The starting design is a 67-residue minibinder that lays three helices against its target, the phosphocarrier protein HPr from Eubacteriales.

Target sequence: MVRAELTVMNEQGIHLGPANIIANLADKFESQIHFKTEYMDVNAKSIINLISGTFRQGDKILCVCSGPDEKEALEAMRDVLSRSLEGAKL

Starting design: STYAERFDEAVRDLLEAGHPGIVKAMIKDLKKEAKEVTSPKQKKTLKDLVKIGKRLLKEYKKREGLQ

Modelled complex:
């Protein structure tokens, strides 16, 4: 299991478009991937869970990855959360 | 709270964009999670979000003439 505090950098947070991008990327890994805050623990492979988390620009989240490719999964989440994903539509 | 306000806004945006099915799925998942979590704080948060989602979906259906 690996974990890191990541910051949501997308200007409008993790709404439907970015959630789809993140979930599809997360699905490429065998590891479990969770974004945790004080209020929520969401499955990053679920578009619905990601939207329910209501993550906004600047939010700190604890990304927890557990499985055979957990290090690669964590770095992929670090990369995607560091990007502007606006213009990404379903 | 700020978190509840963020959720209210996110659900309104989904409904304005014509995604009531996504809102129904969100409510279903939140209800399931609320039964499974052991943290009292997380459980309360999830139940509050379910209430918000159900209220907004009911208002949406009434405005659209749907049941």
């Amino acid at each position: 299991m690996v974990r890191a505090e990541l910051t949501v950098m997308n200007e409008q947070g993790i709404h439907l478009g970015p959630a789809n991008i993140i979930a599809n990327l997360a699905d490429k890994f065998e590891s479990q991937i969770h974004f945790k805050t004080e209020y929520m623990d969401v499955n990053a492979k679920s578009i619905i869970n990601l939207i329910s988390g209501t993550f906004r620009q600047g939010d700190k989240i604890l990304c927890v990855c557990s499985g055979p490719d957990e290090k690669e999964a964590l770095e992929a989440m670090r990369d995607v959360l560091s990007r502007s994903l606006e213009g990404a539509k379903l | 709270s700020t978190y509840a306000e963020r959720f209210d806004e996110a659900v309104r945006d989904l409904l304005e964009a014509g995604h009531p099915g996504i809102v129904k799925a969100m409510i279903k998942d939140l209800k399931k999670e609320a039964k499974e979590v052991t943290s009292p704080k997380q459980k309360k948060t999830l139940k509050d979000l379910v209430k918000i989602g159900k209220r907004l979906l009911k208002e949406y259906k009434k405005r659209e003439g749907l049941q």

On the binder's first helix, Tyr3, Arg6, Phe7 and Glu9 cover a patch that includes HPr's Tyr39, Thr54 and Arg56. The binder's His19 loop and second helix meet HPr's hydrophobic Leu16, Ile48 and Ile51, while its third helix lies along the target loop from Glu38 to Met40. All structures here are computed, so every effect on binding is a prediction rather than a measurement. Each step alters the incumbent, the best design so far.

Carrying Asp8Glu, the binder is predicted to bind like the starting design, which stays. Neither acid makes lasting contact with HPr from this first-helix position. Elsewhere, binder Ile22 reaches target Ile48 and binder Asp29 hydrogen bonds to target Asn49, without evident benefit.

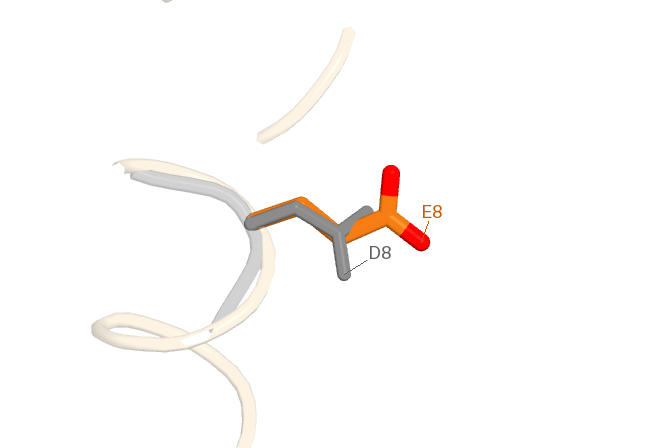
Asp8Glu, with the old side chain gray and the new orange; target residues, otherwise blue, are too distant to appear. Here and below, any dashes link polar atoms that lie close in one sampled model; a bond that most other predictions lack is treated as absent in the text.

The variant with Tyr3Trp and Phe7Tyr is set against the incumbent, and its predicted binding is indistinguishable. Binder Tyr3 lies against HPr's Tyr39 and Met40 and hydrogen bonds to the target backbone at Ser52 and Gly53, while binder Phe7 covers target Thr54. The variant cannot be placed reliably, so the tie says little about the larger rings. Neither change is kept.

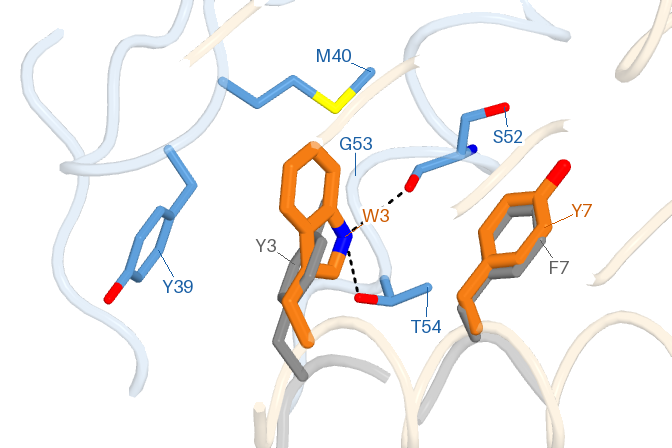
Tyr3Trp and Phe7Tyr, with target Tyr39, Met40, Ser52, Gly53 and Thr54.

Relative to the incumbent, Glu33Gln makes a better predicted binder and is carried forward. On the second helix, the glutamate only grazes HPr's Asn49; glutamine also brushes target Met40 and Asp41. Removing a negative charge near that aspartate may help. The bond from binder Asp29 to target Asn49 appears too, though it brought no gain with Asp8Glu.

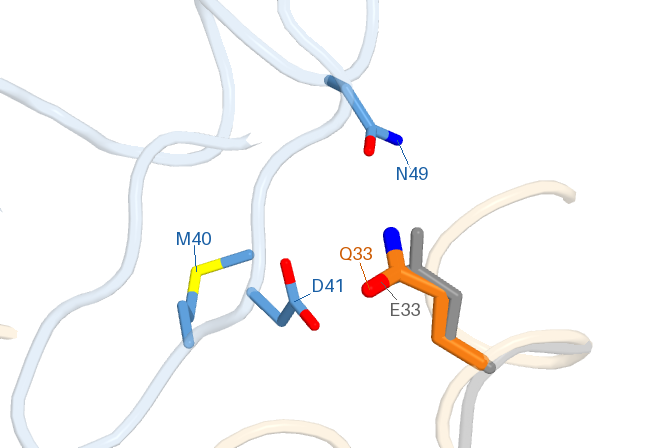
Glu33Gln, with target Met40, Asp41 and Asn49.

In the Leu30Asn variant, modeled recognition of HPr is far better, making it the incumbent. The second-helix leucine scarcely reaches target Met40 and Ser52, whereas asparagine hydrogen bonds to that serine, suggesting that a compact polar group suits the spot. Binder Thr45 also settles against target Met40, while binder Tyr3 loses its bond to target Gly53.

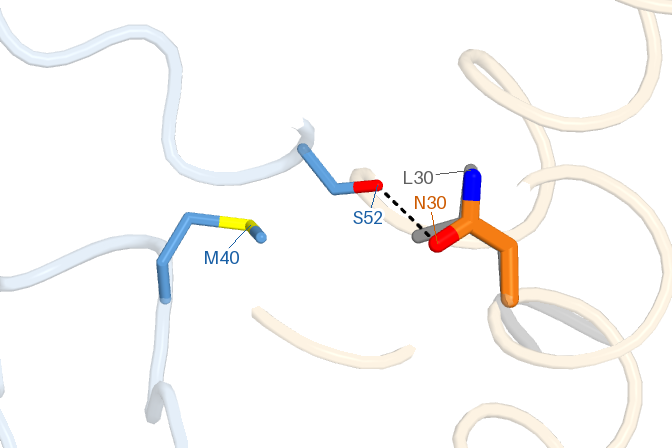
Leu30Asn, with target Met40 and Ser52.

Binding after Tyr3Pro and Leu49Gln is predicted to be much stronger, and both are kept. Binder Tyr3 by now only skims HPr's Tyr39 and Thr54, while proline rests against that Tyr39. On the third helix, Leu49Gln trades nonpolar contact with target Met40 for a hydrogen bond to the backbone of target Ser52. Binder Asn30 loses its bond to that serine, and binder Lys41 leaves target Tyr39. Either change, or both, could supply the gain.

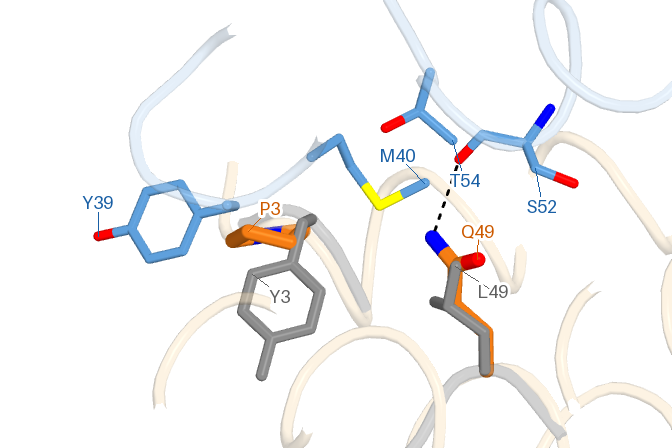
Tyr3Pro and Leu49Gln, with target Tyr39, Met40, Ser52 and Thr54.

Carrying Phe7Leu, the binder is expected to bind far worse than the incumbent. Phenylalanine spans HPr's Ser52 and Thr54, but leucine reaches only the threonine, and binder Thr45 loses a hydrogen bond to the backbone of target Tyr39. New bonds from binder Ser1 and Asn30 do not compensate. The broad ring seems to fit better, and it stays.

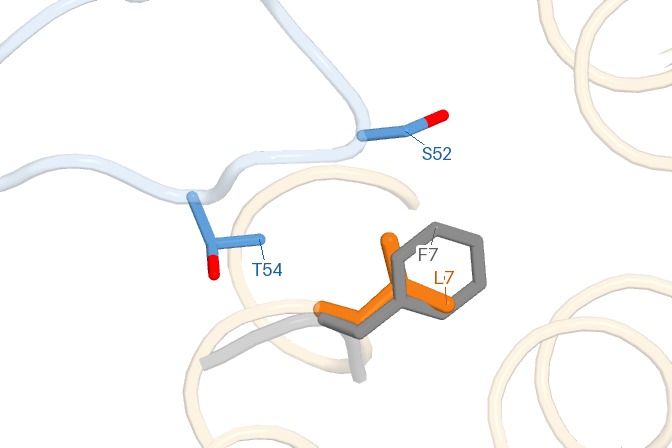
Phe7Leu, with target Ser52 and Thr54.

Set against the incumbent, Asn30Ser is indistinguishable in computed binding and is not adopted. Both side chains make only glancing contact with HPr's Ser52. With the asparagine's hydrogen bond already gone, another small polar residue apparently serves equally well.

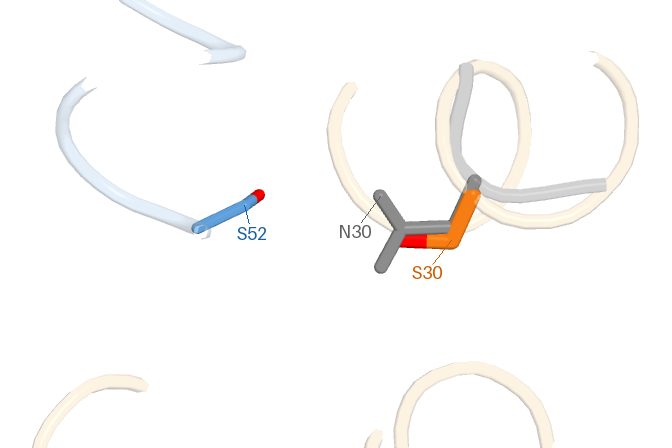
Asn30Ser, with target Ser52.

Together, Gln33Leu and Gln42Asn make a poorer predicted binder, and both are dropped. Leucine stays marginally in touch with HPr's Asn49 but no longer with its Asp41. On the third helix, the shorter asparagine retains contact with target Tyr39 and Met40. These modest differences neither explain the loss nor single out its source.

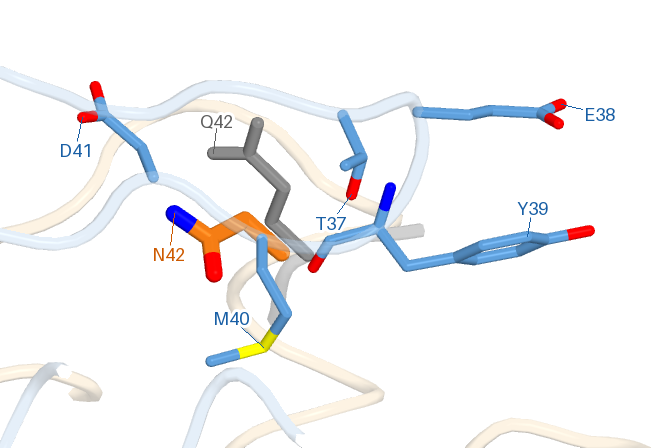
Gln42Asn, with target residues Thr37 through Asp41.

In the Glu9Gln variant, predicted recognition is intact, and the incumbent stands. The glutamate's salt bridge to HPr's Arg56 gives way to a faint contact from the neutral amide. That charge pair therefore seems to contribute little, as is common when water competes for surface charges.

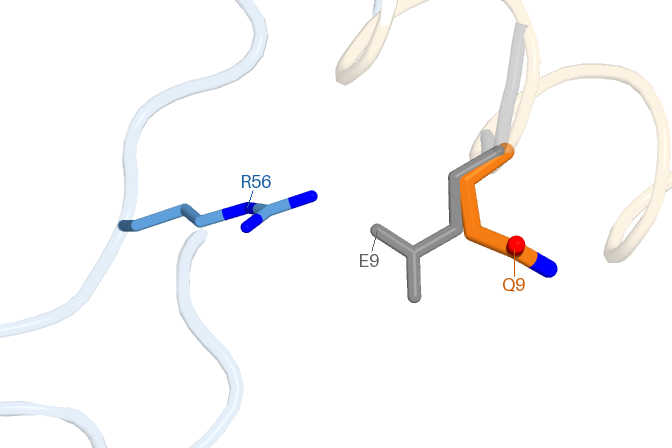
Glu9Gln, with target Arg56.

Modeled binding after Arg6His is much weaker, so arginine stays. Although close to the positive charge of HPr's Arg56, binder Arg6 hydrogen bonds to the backbone of target Thr54 and forms a salt bridge with target Asp59. Histidine still lies against HPr's Thr54 and Arg56, and bonds to the latter, but loses both original polar links, probably for want of reach and charge. Binder Thr45 also loses its bond to target Tyr39.

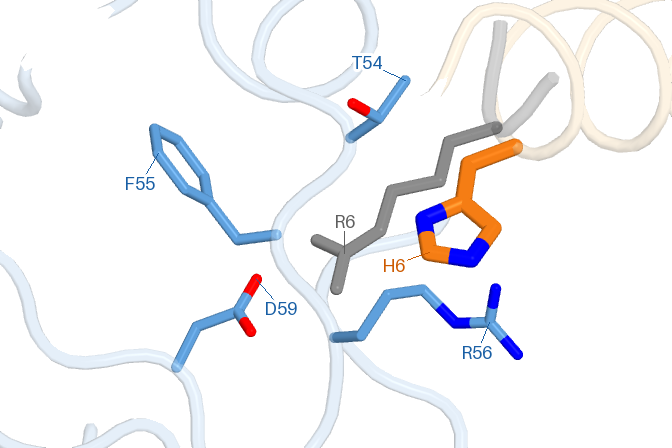
Arg6His, with target Thr54, Phe55, Arg56 and Asp59.

Carrying Arg6Thr, the binder is predicted to bind far worse, and the change is discarded. Threonine keeps contact with HPr's Thr54 and Arg56 but makes neither the backbone bond nor the bridge to target Asp59. Binder Glu9 loses its salt bridge as well. Simply occupying this site appears insufficient.

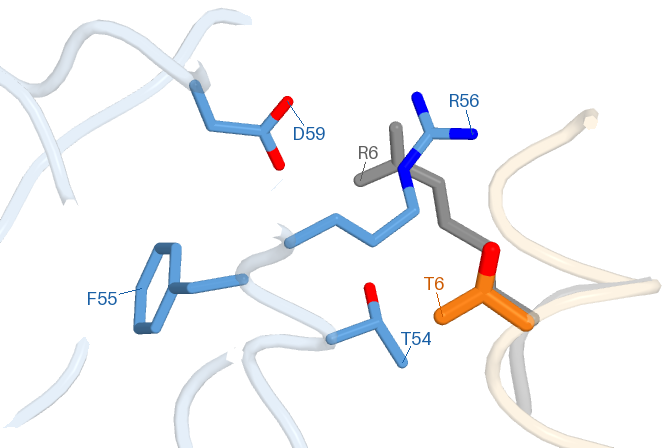
Arg6Thr, with target Thr54, Phe55, Arg56 and Asp59.

The variant with Lys41Ile and Lys61Glu proves indistinguishable from the incumbent in modeled binding, and is not kept. On the third helix, isoleucine gives up the salt bridge to HPr's Glu38 but still rests against it and adds contact with target Tyr39, perhaps an even trade. Binder position 61 has no persistent target contact with either charge.

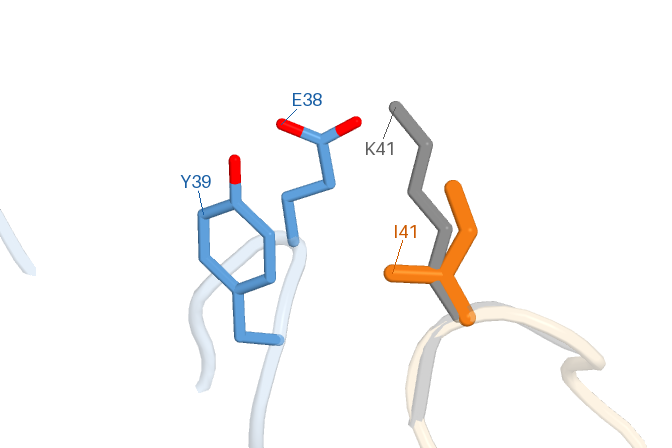
Lys41Ile, with target Glu38 and Tyr39.

Relative to the incumbent, Phe7Asp and Thr45Lys make a far poorer predicted binder, and neither is retained. They replace the ring over HPr's Ser52 and Thr54 and the threonine that holds its Tyr39 and Met40. Burying charge at either site could be costly, but the variant's placement is too uncertain to reveal its contacts.

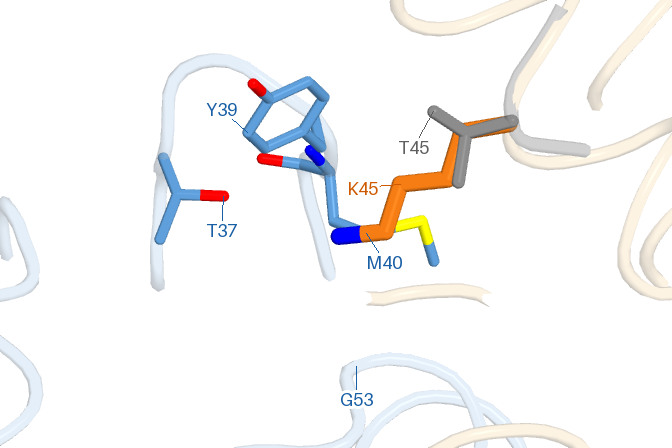
Thr45Lys, overlaid on the incumbent's pose, with target Thr37, Tyr39, Met40 and Gly53.

With His19Lys and Thr45Trp, computed recognition is poorer, so the incumbent remains. Lysine preserves the binder loop's contact with HPr's Leu16. Tryptophan still meets target Tyr39 and Met40 but lacks threonine's bond to the backbone, and binder Leu46 parts from that methionine. Bulk at position 45 is a plausible cause, though the changes are not separated.

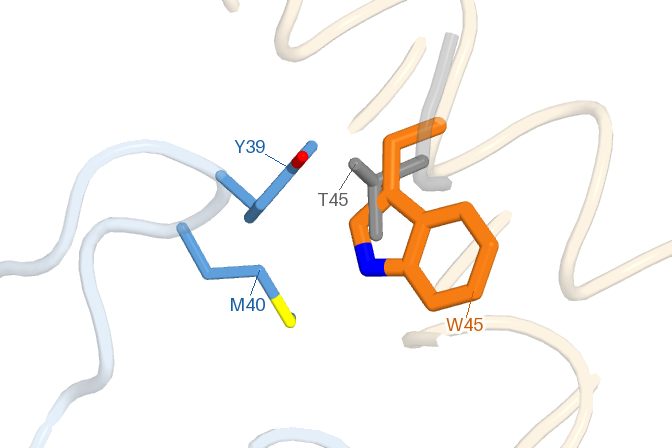
Thr45Trp, with target Tyr39 and Met40.

Binding after Asn30Thr is predicted to be weaker, and asparagine stays. Both residues merely graze HPr's Ser52, but binder Thr45 loses its hold on target Tyr39, and binder Gln42 leaves target Met40. Since serine is tolerated, threonine's extra methyl, branching close to the backbone, may disturb the seating of the third helix.

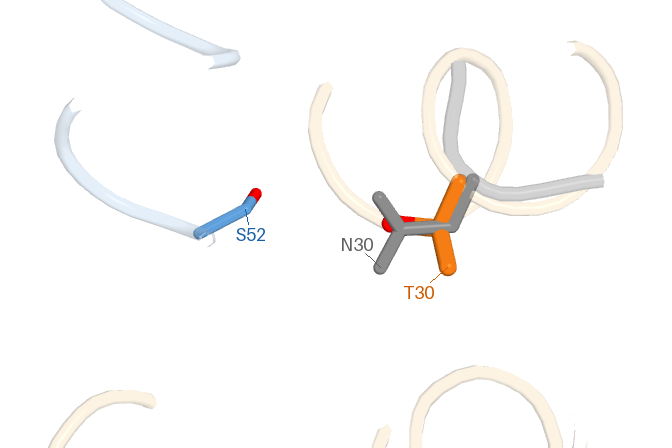
Asn30Thr, with target Ser52.

Carrying Arg6Glu and Lys41Glu, the binder is expected to bind far worse, and both are set aside. Binder Glu6 pairs with HPr's Arg56 and hydrogen bonds to its Thr54, but the bridge to target Asp59 is gone. Binder Glu41 faces target Glu38 with repulsion in place of attraction. Either reversal may hurt, though losing Arg6 is already costly in single changes.

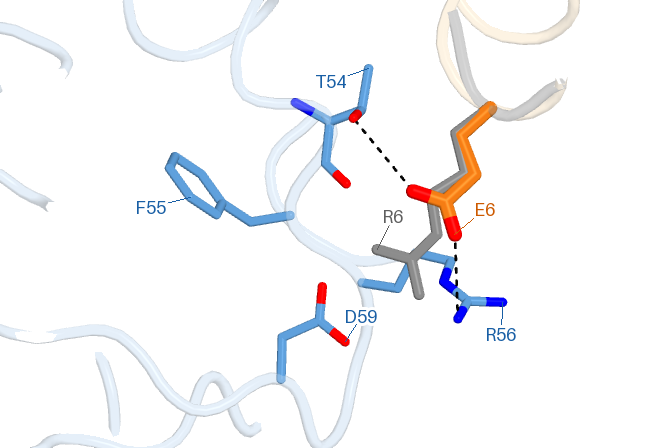
Arg6Glu, with target Thr54, Phe55, Arg56 and Asp59.

The Lys41Phe variant is set against the incumbent, and its predicted binding is inferior, so lysine remains. The ring forfeits the salt bridge and only skims HPr's Glu38 and Tyr39. That tyrosine also loses its contact with binder Gln42 and its backbone bond with binder Thr45. Given the tolerance of isoleucine, poor fit seems a likelier cause than lost charge alone.

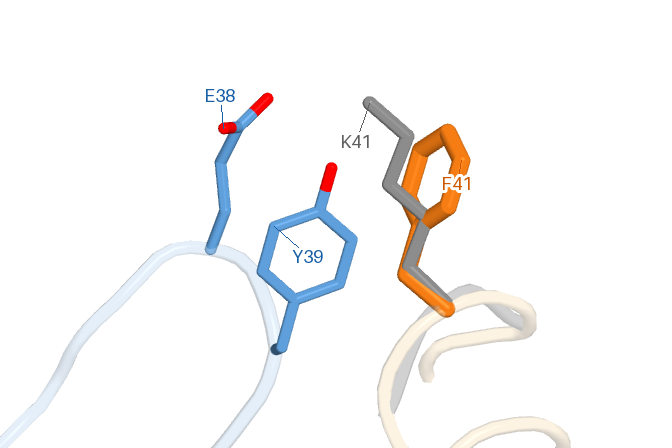
Lys41Phe, with target Glu38 and Tyr39.

The best design overall carries Tyr3Pro, Leu30Asn, Glu33Gln and Leu49Gln. It is predicted to bind far better than the start, with a confidently modeled interface.

Final design: STPAERFDEAVRDLLEAGHPGIVKAMIKDNKKQAKEVTSPKQKKTLKDQVKIGKRLLKEYKKREGLQ

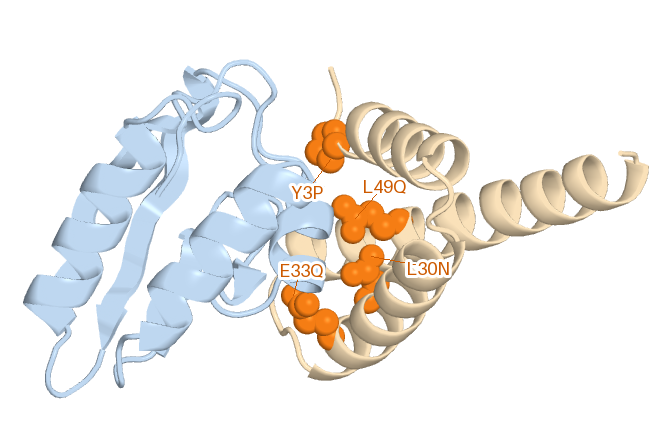
The final complex, with HPr pale blue, the binder pale orange and side chains that differ from the start as orange spheres.

On the binder's first helix, the predictions favor arginine at position 6, reaching HPr's Asp59 and Thr54 backbone, and phenylalanine at 7, spanning its Ser52 and Thr54. On the second, they favor a small polar residue at 30, asparagine or serine, and glutamine over glutamate at 33. Binder Ile22, Ala25 and Met26 cover HPr's hydrophobic patch, though alternatives there are untested.

Glutamine at binder position 49, bonding to the backbone of target Ser52, is favored together with proline at 3. Threonine at 45 appears useful, since several poorer variants lose its bond to the backbone of target Tyr39, but it is never changed alone. The salt bridges from binder Glu9 and Lys41 look more negotiable. The predictions argue against shorter residues at 6, leucine at 7, threonine at 30 and phenylalanine at 41 and, less certainly, against bulk or charge at 45.